# Reading side-chain swaps in a minibinder for alkyl hydroperoxide reductase C

The starting design is a 67-residue minibinder whose two helices lie against bacterial alkyl hydroperoxide reductase C. All structures and outcomes here are computed, and none has been measured.

Target sequence: MPQSQSTKLLPPGTAAPPFKLAATPDQVVSLDDLRGDPVILAFYPADWSPVCGDQMALYNEVPPEFHRARAQLLGISVDGVWCHTAFAERRKLHFPLLADFEPKGEVARRYGVYREQDGVGERALFVIDAEGVIRWSYTRRRSAWTPR

Starting design: SDPIMDQLVEELARAIATVMNLVLRRHSGELSEEEFEREIARVRRRIRRILRRMLARRLEMEAEAAQ

Predicted structure:
Amino acid sequence: MPQSQSTKLLPPGTAAPPFKLAATPDQVVSLDDLRGDPVILAFYPADWSPVCGDQMALYNEVPPEFHRARAQLLGISVDGVWCHTAFAERRKLHFPLLADFEPKGEVARRYGVYREQDGVGERALFVIDAEGVIRWSYTRRRSAWTPR
Amino acid sequence: SDPIMDQLVEELARAIATVMNLVLRRHSGELSEEEFEREIARVRRRIRRILRRMLARRLEMEAEAAQ
């Protein structure tokens, strides 16, 4: 029998684990680069999944308002940066997809959302405030909520 | 941090989670295409409204800081 899952979404109030991941073959994005603005970090299992594609494309329909509001939306999956590039071009995505590729799923593990049996990240959302603190986290299996 | 902005970010996050759940429910067959289109349009309008309020709040905060 599977053991009880010891990995849990990081709760509100936790300092968001740092990351420094490729967004394009030539550009890296780190959590520190985003200080001063709220960040919405959207983990998803894989590029090219029809569900993930539809989800990401729907987020893309609002990007001008995200930019003007200075809300930073980022996708993250274990796919490599060239896979992300092709996926973003095909779906016309205008927000970064971060490559949690090597070590595989290391960032997803730190956020408590890596699925060892499937080798991908869970579909999960984290809101990180301008000071780098997790304010809200959610997965469809459970959500962590603490009012501020 | 600013309590008004914190509230708006939380509302935004919940709306974004709603988009995720609507996509999943469409793919599972729980929602018809018509139900999905209606609900996604509603949440998209909510997201835009929240983002516009966030921008307005940022402009207020910037104006206050400049005085």
């Amino acid at each position: 029998m599977p053991q009880s899952q010891s990995t849990k979404l990081l709760p509100p109030g936790t300092a968001a684990p740092p990351f420094k991941l490729a967004a394009t073959p030539d550009q890296v994005v780190s959590l520190d680069d985003l200080r001063g603005d709220p960040v919405i970090l959207a983990f998803y299992p894989a590029d090219w999944s029809p569900v993930c594609g539809d989800q990401m494309a729907l987020y893309n329909e609002v990007p001008p308002e995200f930019h003007r509001a200075r809300a930073q939306l980022l996708g993250i999956s274990v796919d490599g940066v060239w896979c992300h590039t092709a996926f973003a071009e095909r779906r016309k995505l205008h927000f970064p997809l971060l490559a949690d590729f090597e070590p595989k799923g290391e960032v997803a593990r730190r956020y408590g959302v890596y699925r060892e049996q499937d080798g991908v990240g869970e579909r999960a959302l984290f809101v990180i405030d301008a000071e780098g603190v997790i304010r809200w986290s959610y997965t469809r299996r459970r959500s962590a909520w603490t009012p501020r | 941090s600013d309590p008004i902005m914190d509230q708006l970010v939380e509302e935004l996050a919940r709306a974004i989670a709603t988009v995720m759940n609507l996509v999943l429910r469409r793919h599972s067959g729980e929602l018809s295409e018509e139900e999905f289109e209606r609900e996604i349009a509603r949440v998209r309008r909510r997201i835009r409204r929240i983002l516009r309020r966030m921008l307005a709040r940022r402009l207020e905060m910037e104006a206050e800081a400049a005085q």

The binder's first helix sets L12, A13 and I16 against a hydrophobic patch formed by target I40, Y59, F66, L125, V127 and W136. The second forms salt bridges with target E61, E65 and R70.

Each variant is made from, and compared with, the best design so far, called the template. Residues belong to the binder unless marked as the target's.

## 1. E10W and I40F

E10 has no steady contact, and I40 rests on target L58. What happens when both become aromatic?

Result: The pair is predicted to be tolerated, and the template stays. W10 reaches target W136 and F40 adds target E61, without a net benefit.

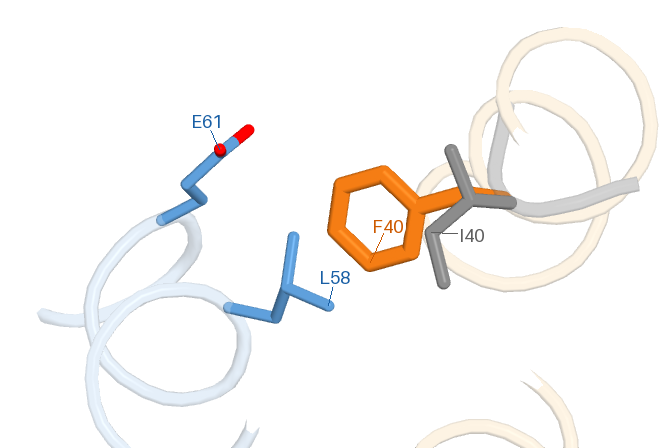
I40F, with the old side chain gray, the new one orange, and target L58 and E61 blue. Here and below, any dashes link polar atoms that lie close in one sampled model; the text counts only contacts that most of the models share.

## 2. D6E, H27F and L55I

D6 has no regular partner, H27 hydrogen-bonds to target D54, and L55 touches target R68. How do these swaps fare?

Result: They are computed to be neutral and are not kept. F27 lies against target P50, V51 and D54, so packing may make up for the lost hydrogen bond.

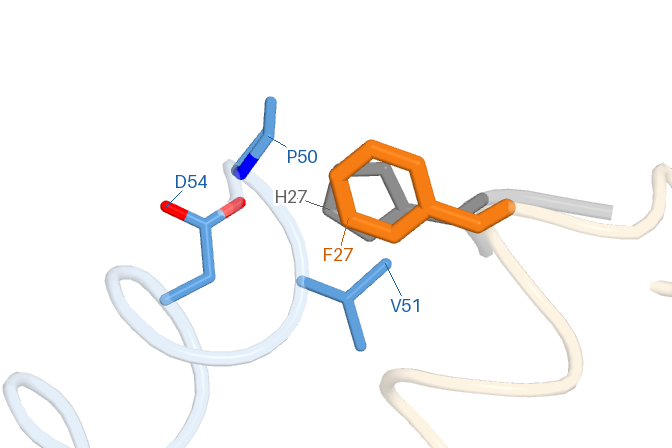
H27F beside target P50, V51 and D54.

## 3. A13I and V19A

A13 faces target V127 and W136, while V19 meets target L58 and Y59. What follows from enlarging one and shrinking the other?

Result: The variant is predicted to be severely damaging. I13 adds target L125, while A19 loses target Y59. Crowding at 13 or a gap at 19 could be responsible.

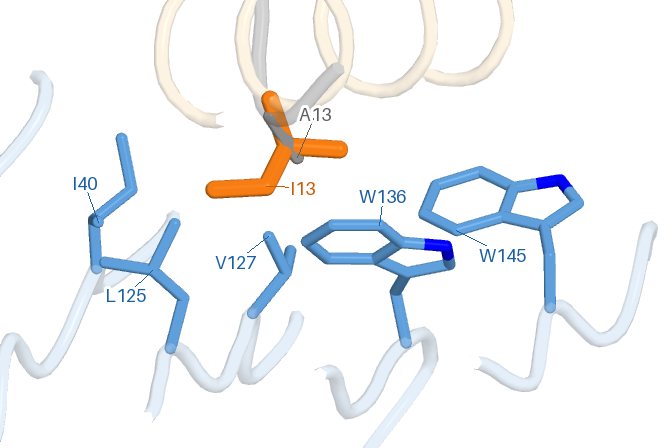
A13I among target I40, L125, V127 and W136.

## 4. S1T, I16R and L24K

S1 grazes target E131, I16 sits in the hydrophobic patch, and L24 touches target V51, R123 and R140. What do these replacements do?

Result: They are computed to be strongly unfavorable, and the binder cannot be placed reliably. Burying arginine is a plausible cause, though K24 might also repel the target's arginines.

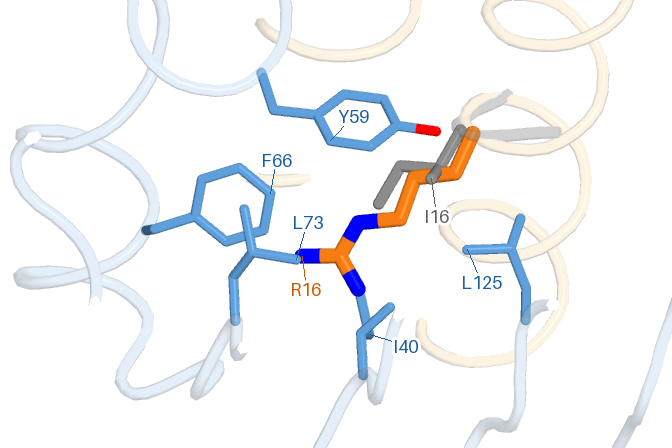
I16R laid onto the template's pose, near target I40, Y59, F66 and L125.

## 5. R52M and R58K

R52 skims target E65, and R58 hydrogen-bonds to the backbone of target A69. Does replacing these arginines matter?

Result: The change is predicted to be damaging. M52 meets target F66 and K58 pairs with target D37, but I16 loses target F66. The new contacts may not repay that loss and the missing backbone bond.

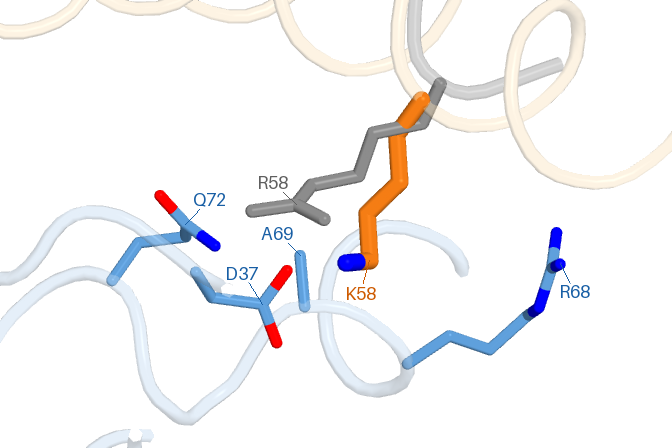
R58K near target D37, R68 and A69, with the old binder laid onto the new pose.

## 6. L12Y and I16L

L12 and I16 both touch target I40 and F66, and I16 also meets target Y59 and L125. How does reshaping this pair turn out?

Result: It is predicted to be highly advantageous and gives the new template. Both residues retain target I40, and L16 keeps the backbone hydrogen bond to target Y59. A better fit to the patch is possible, but the contacts do not explain so large a gain or single out either swap.

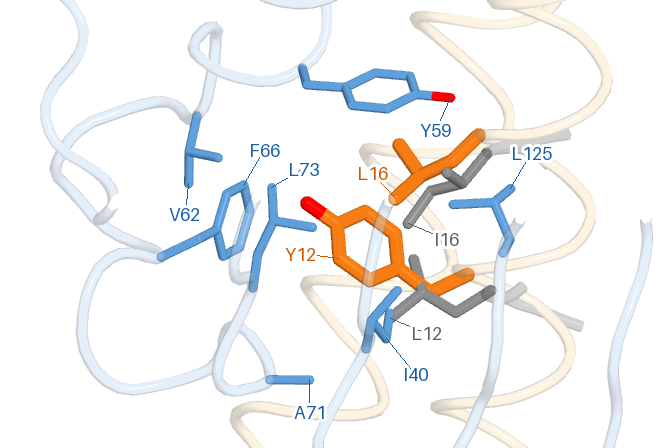
I16L and L12Y among target I40, Y59, F66 and L125.

## 7. R14Q, L16K and R58F

R14 leans on target W136, L16 contacts target I40 and Y59, and R58 now pairs with target D37. What is the effect of replacing them?

Result: The set is computed to be very unfavorable, leaving no dependable pose. As with I16R, a charge directed into the hydrophobic patch is the likely problem, although the other swaps may contribute.

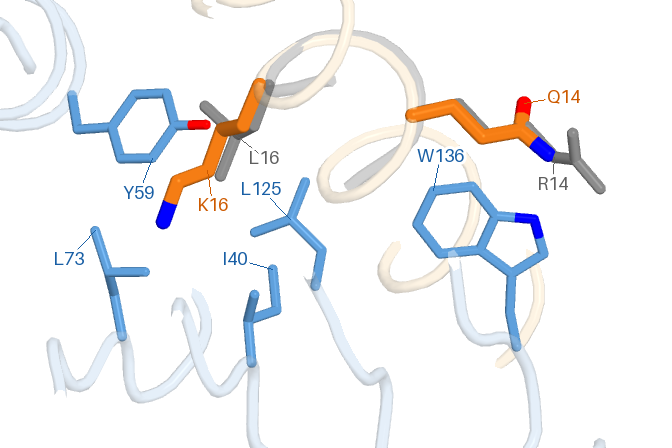
L16K and R14Q laid onto the template's pose, near target I40, Y59 and W136.

## 8. E10I, N21L and L51A

In this template E10 touches target W136, N21 hydrogen-bonds to target Y138 and R140, and L51 meets target F66. How does this variant compare?

Result: It is computed to be favorable and becomes the template. I10 spreads over target V127, R135 and W136, L21 rests on target R140, and A51 fits against target P63, E65 and F66. Wider nonpolar coverage and a closer-seated second helix may both help.

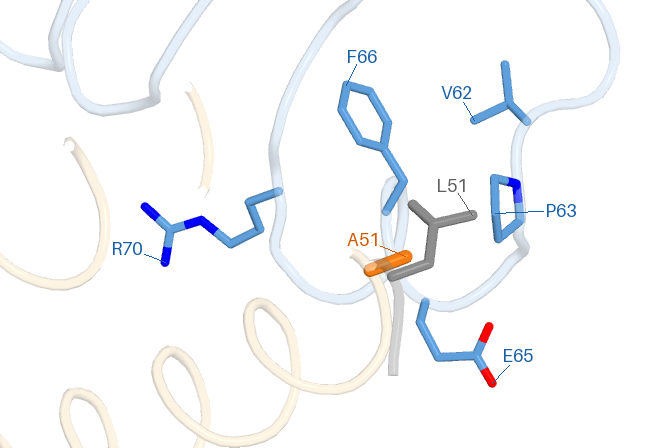
L51A beside target P63, E65 and F66.

## 9. M5L and D6N

M5 brushes target P38 and A69, and D6 lies near the similarly charged target D129. Do these swaps make a difference?

Result: They are predicted to be tolerated and are not carried forward. L5 settles on target P38 and N6 removes the like charge, suggesting that this repulsion costs little.

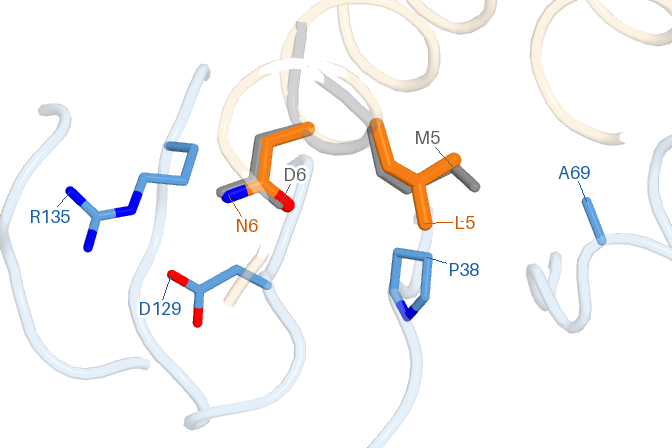
D6N and M5L near target P38, A69, D129 and R135.

## 10. R44N and R52Y

R44 forms a salt bridge with target E61, and R52 lies against target E65. What if both charges go?

Result: Their removal is computed to be neutral, so the template stands. N44 has no lasting contact, while Y52 still touches target E65. The bridge appears dispensable.

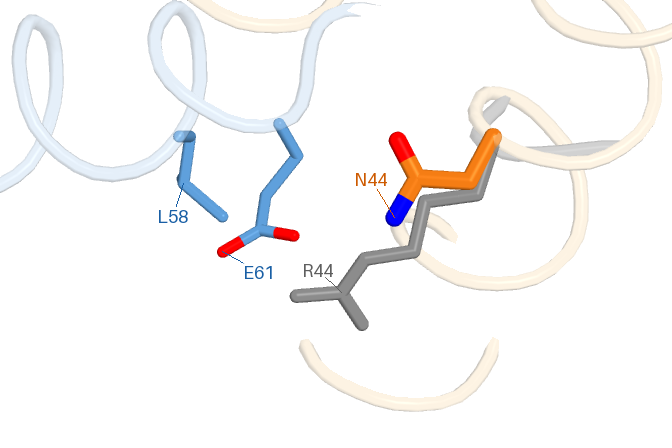
R44N beside target L58 and E61.

## 11. L24E and H27W

L24 contacts target V51, R123 and R140, and H27 meets target P50, V51 and D54. What do an acid and a larger ring bring?

Result: The pair is predicted to be tolerated, without displacing the template. E24 forms a salt bridge with target R140, and W27 adds target R148. The cost of stripping water from polar groups may offset these gains.

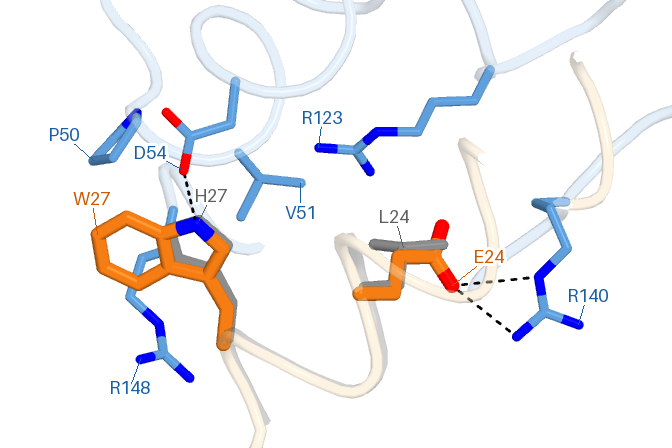
H27W and L24E near target P50, V51, D54, R140 and R148.

## 12. A13I, V23Y and M54V

A13 touches target I40 and W136, V23 meets target V51 and D54, and M54 covers target F66 and A69. What comes of resizing them?

Result: The combination is predicted to be heavily damaging, and no trustworthy pose emerges. A13I also appears in variant 3, suggesting limited room at 13, but again it is not isolated.

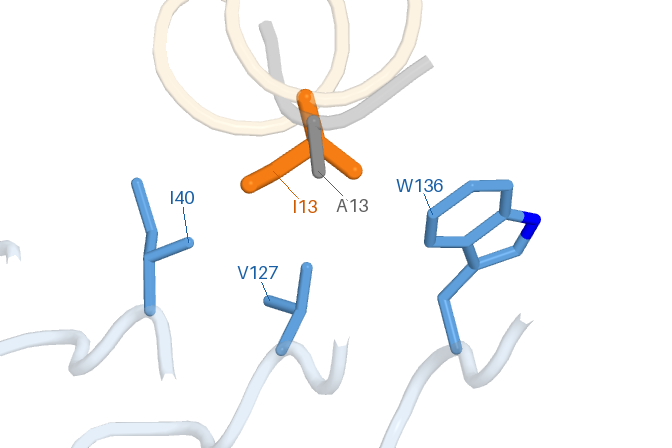
A13I beside target I40, V127 and W136.

## 13. L24Y and I47T

L24 lies against target V51, R123 and R140, and I47 against target P63. How do hydroxyl-bearing replacements fare?

Result: They are computed to be neutral, leaving the template unchanged. Y24 keeps only target R140 and T47 scarcely reaches target P63, so the lost packing seems secondary.

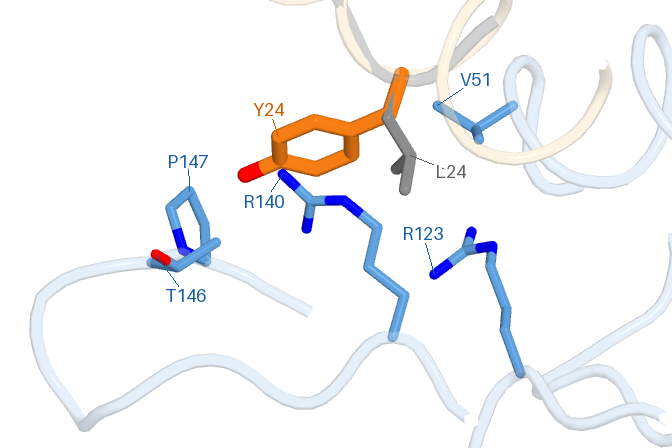
L24Y near target V51, R123 and R140.

## 14. S1W and M54W

S1 hydrogen-bonds to target D129 and E131, and M54 rests on target F66 and A69. What does tryptophan do at both sites?

Result: This variant is computed to be sharply unfavorable. W1 loses those bonds. W54 adds target P38 and A71, but Y12, A13 and L16 all shed contacts, as though the bulky ring wedges the first helix away.

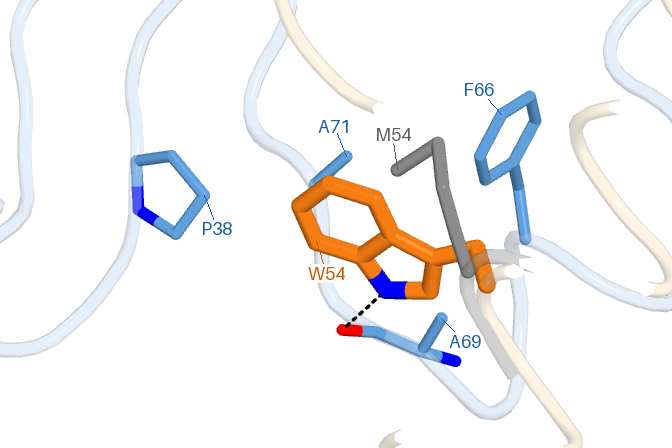
M54W among target P38, F66, A69 and A71.

## 15. A13D, I47E and R52W

A13 faces target I40 and W136, I47 touches target P63, and R52 meets target E65. How does the interface respond?

Result: The swaps are predicted to be very damaging, and the binder adopts a different pose. D13 hydrogen-bonds to target Y59 and Y138, while E47 and W52 lack steady partners. The shift may reflect the cost of burying aspartate.

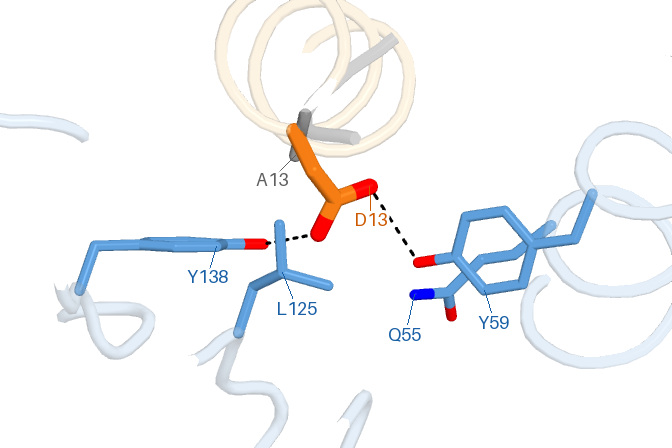
A13D near target Y59, L125 and Y138, with the old binder laid onto the new pose.

## 16. V19I, L21N and L24I

V19 contacts target L58 and Y59, and both leucines touch target R140. What happens when these swaps are combined?

Result: They are predicted to be tolerated, and the template holds. I19 keeps the same partners, N21 regains hydrogen bonds to target Y138 and R140, and I24 retains only target R140. Position 21 apparently accepts polar or nonpolar contact.

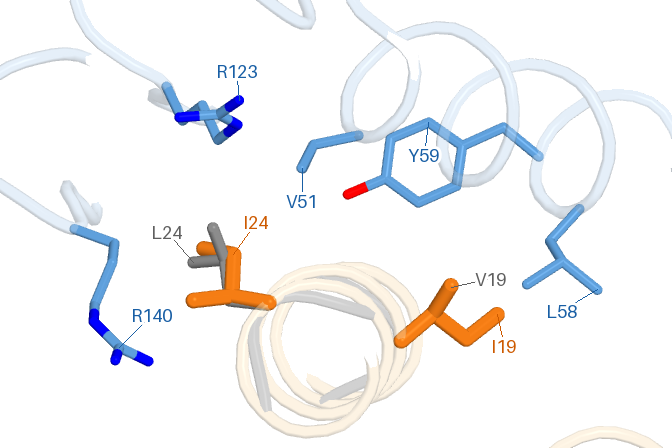
L24I and V19I near target V51, L58, Y59 and R140.

## 17. V9L, Y12M and L24I

V9 touches target P38, I40 and V127, Y12 meets target I40, P63 and F66, and L24 spans target V51, R123 and R140. What do different hydrophobic shapes change?

Result: The outcome is computed to be neutral, and the swaps are not kept. L9 preserves its contacts and M12 retains target I40 and F66, suggesting that position 12 need not be aromatic.

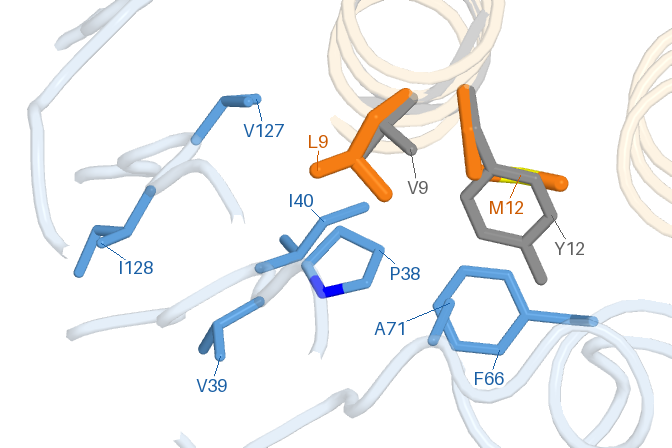
V9L and Y12M among target P38, I40, F66 and V127.

## What the target wants

The best design is variant 8, which carries E10I, L12Y, I16L, N21L and L51A. Together these are predicted to be highly advantageous over the start.

Final design: SDPIMDQLVIEYARALATVMLLVLRRHSGELSEEEFEREIARVRRRIRRIARRMLARRLEMEAEAAQ

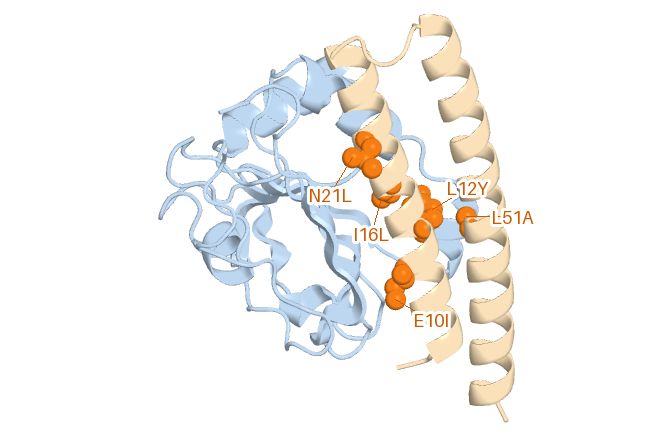
The final complex, with the target pale blue, the binder pale orange and side chains that differ from the start as orange spheres.

The predictions favor a largely nonpolar first helix against target I40, Y59, L125, V127 and W136: leucine at 16, a small alanine at 13, tyrosine or methionine at 12, and branched hydrophobic residues at 9, 10 and 19. On the second helix, they favor alanine at 51, methionine at 54 and arginine at 58. These preferences are inferred from swaps made in groups.

Positions 6, 21, 24, 27 and 44 appear more permissive, and added contacts alone promise no gain. The predictions argue against charge at 13 or 16, extra bulk at 13 or 54, and possibly trimming 19 or 54.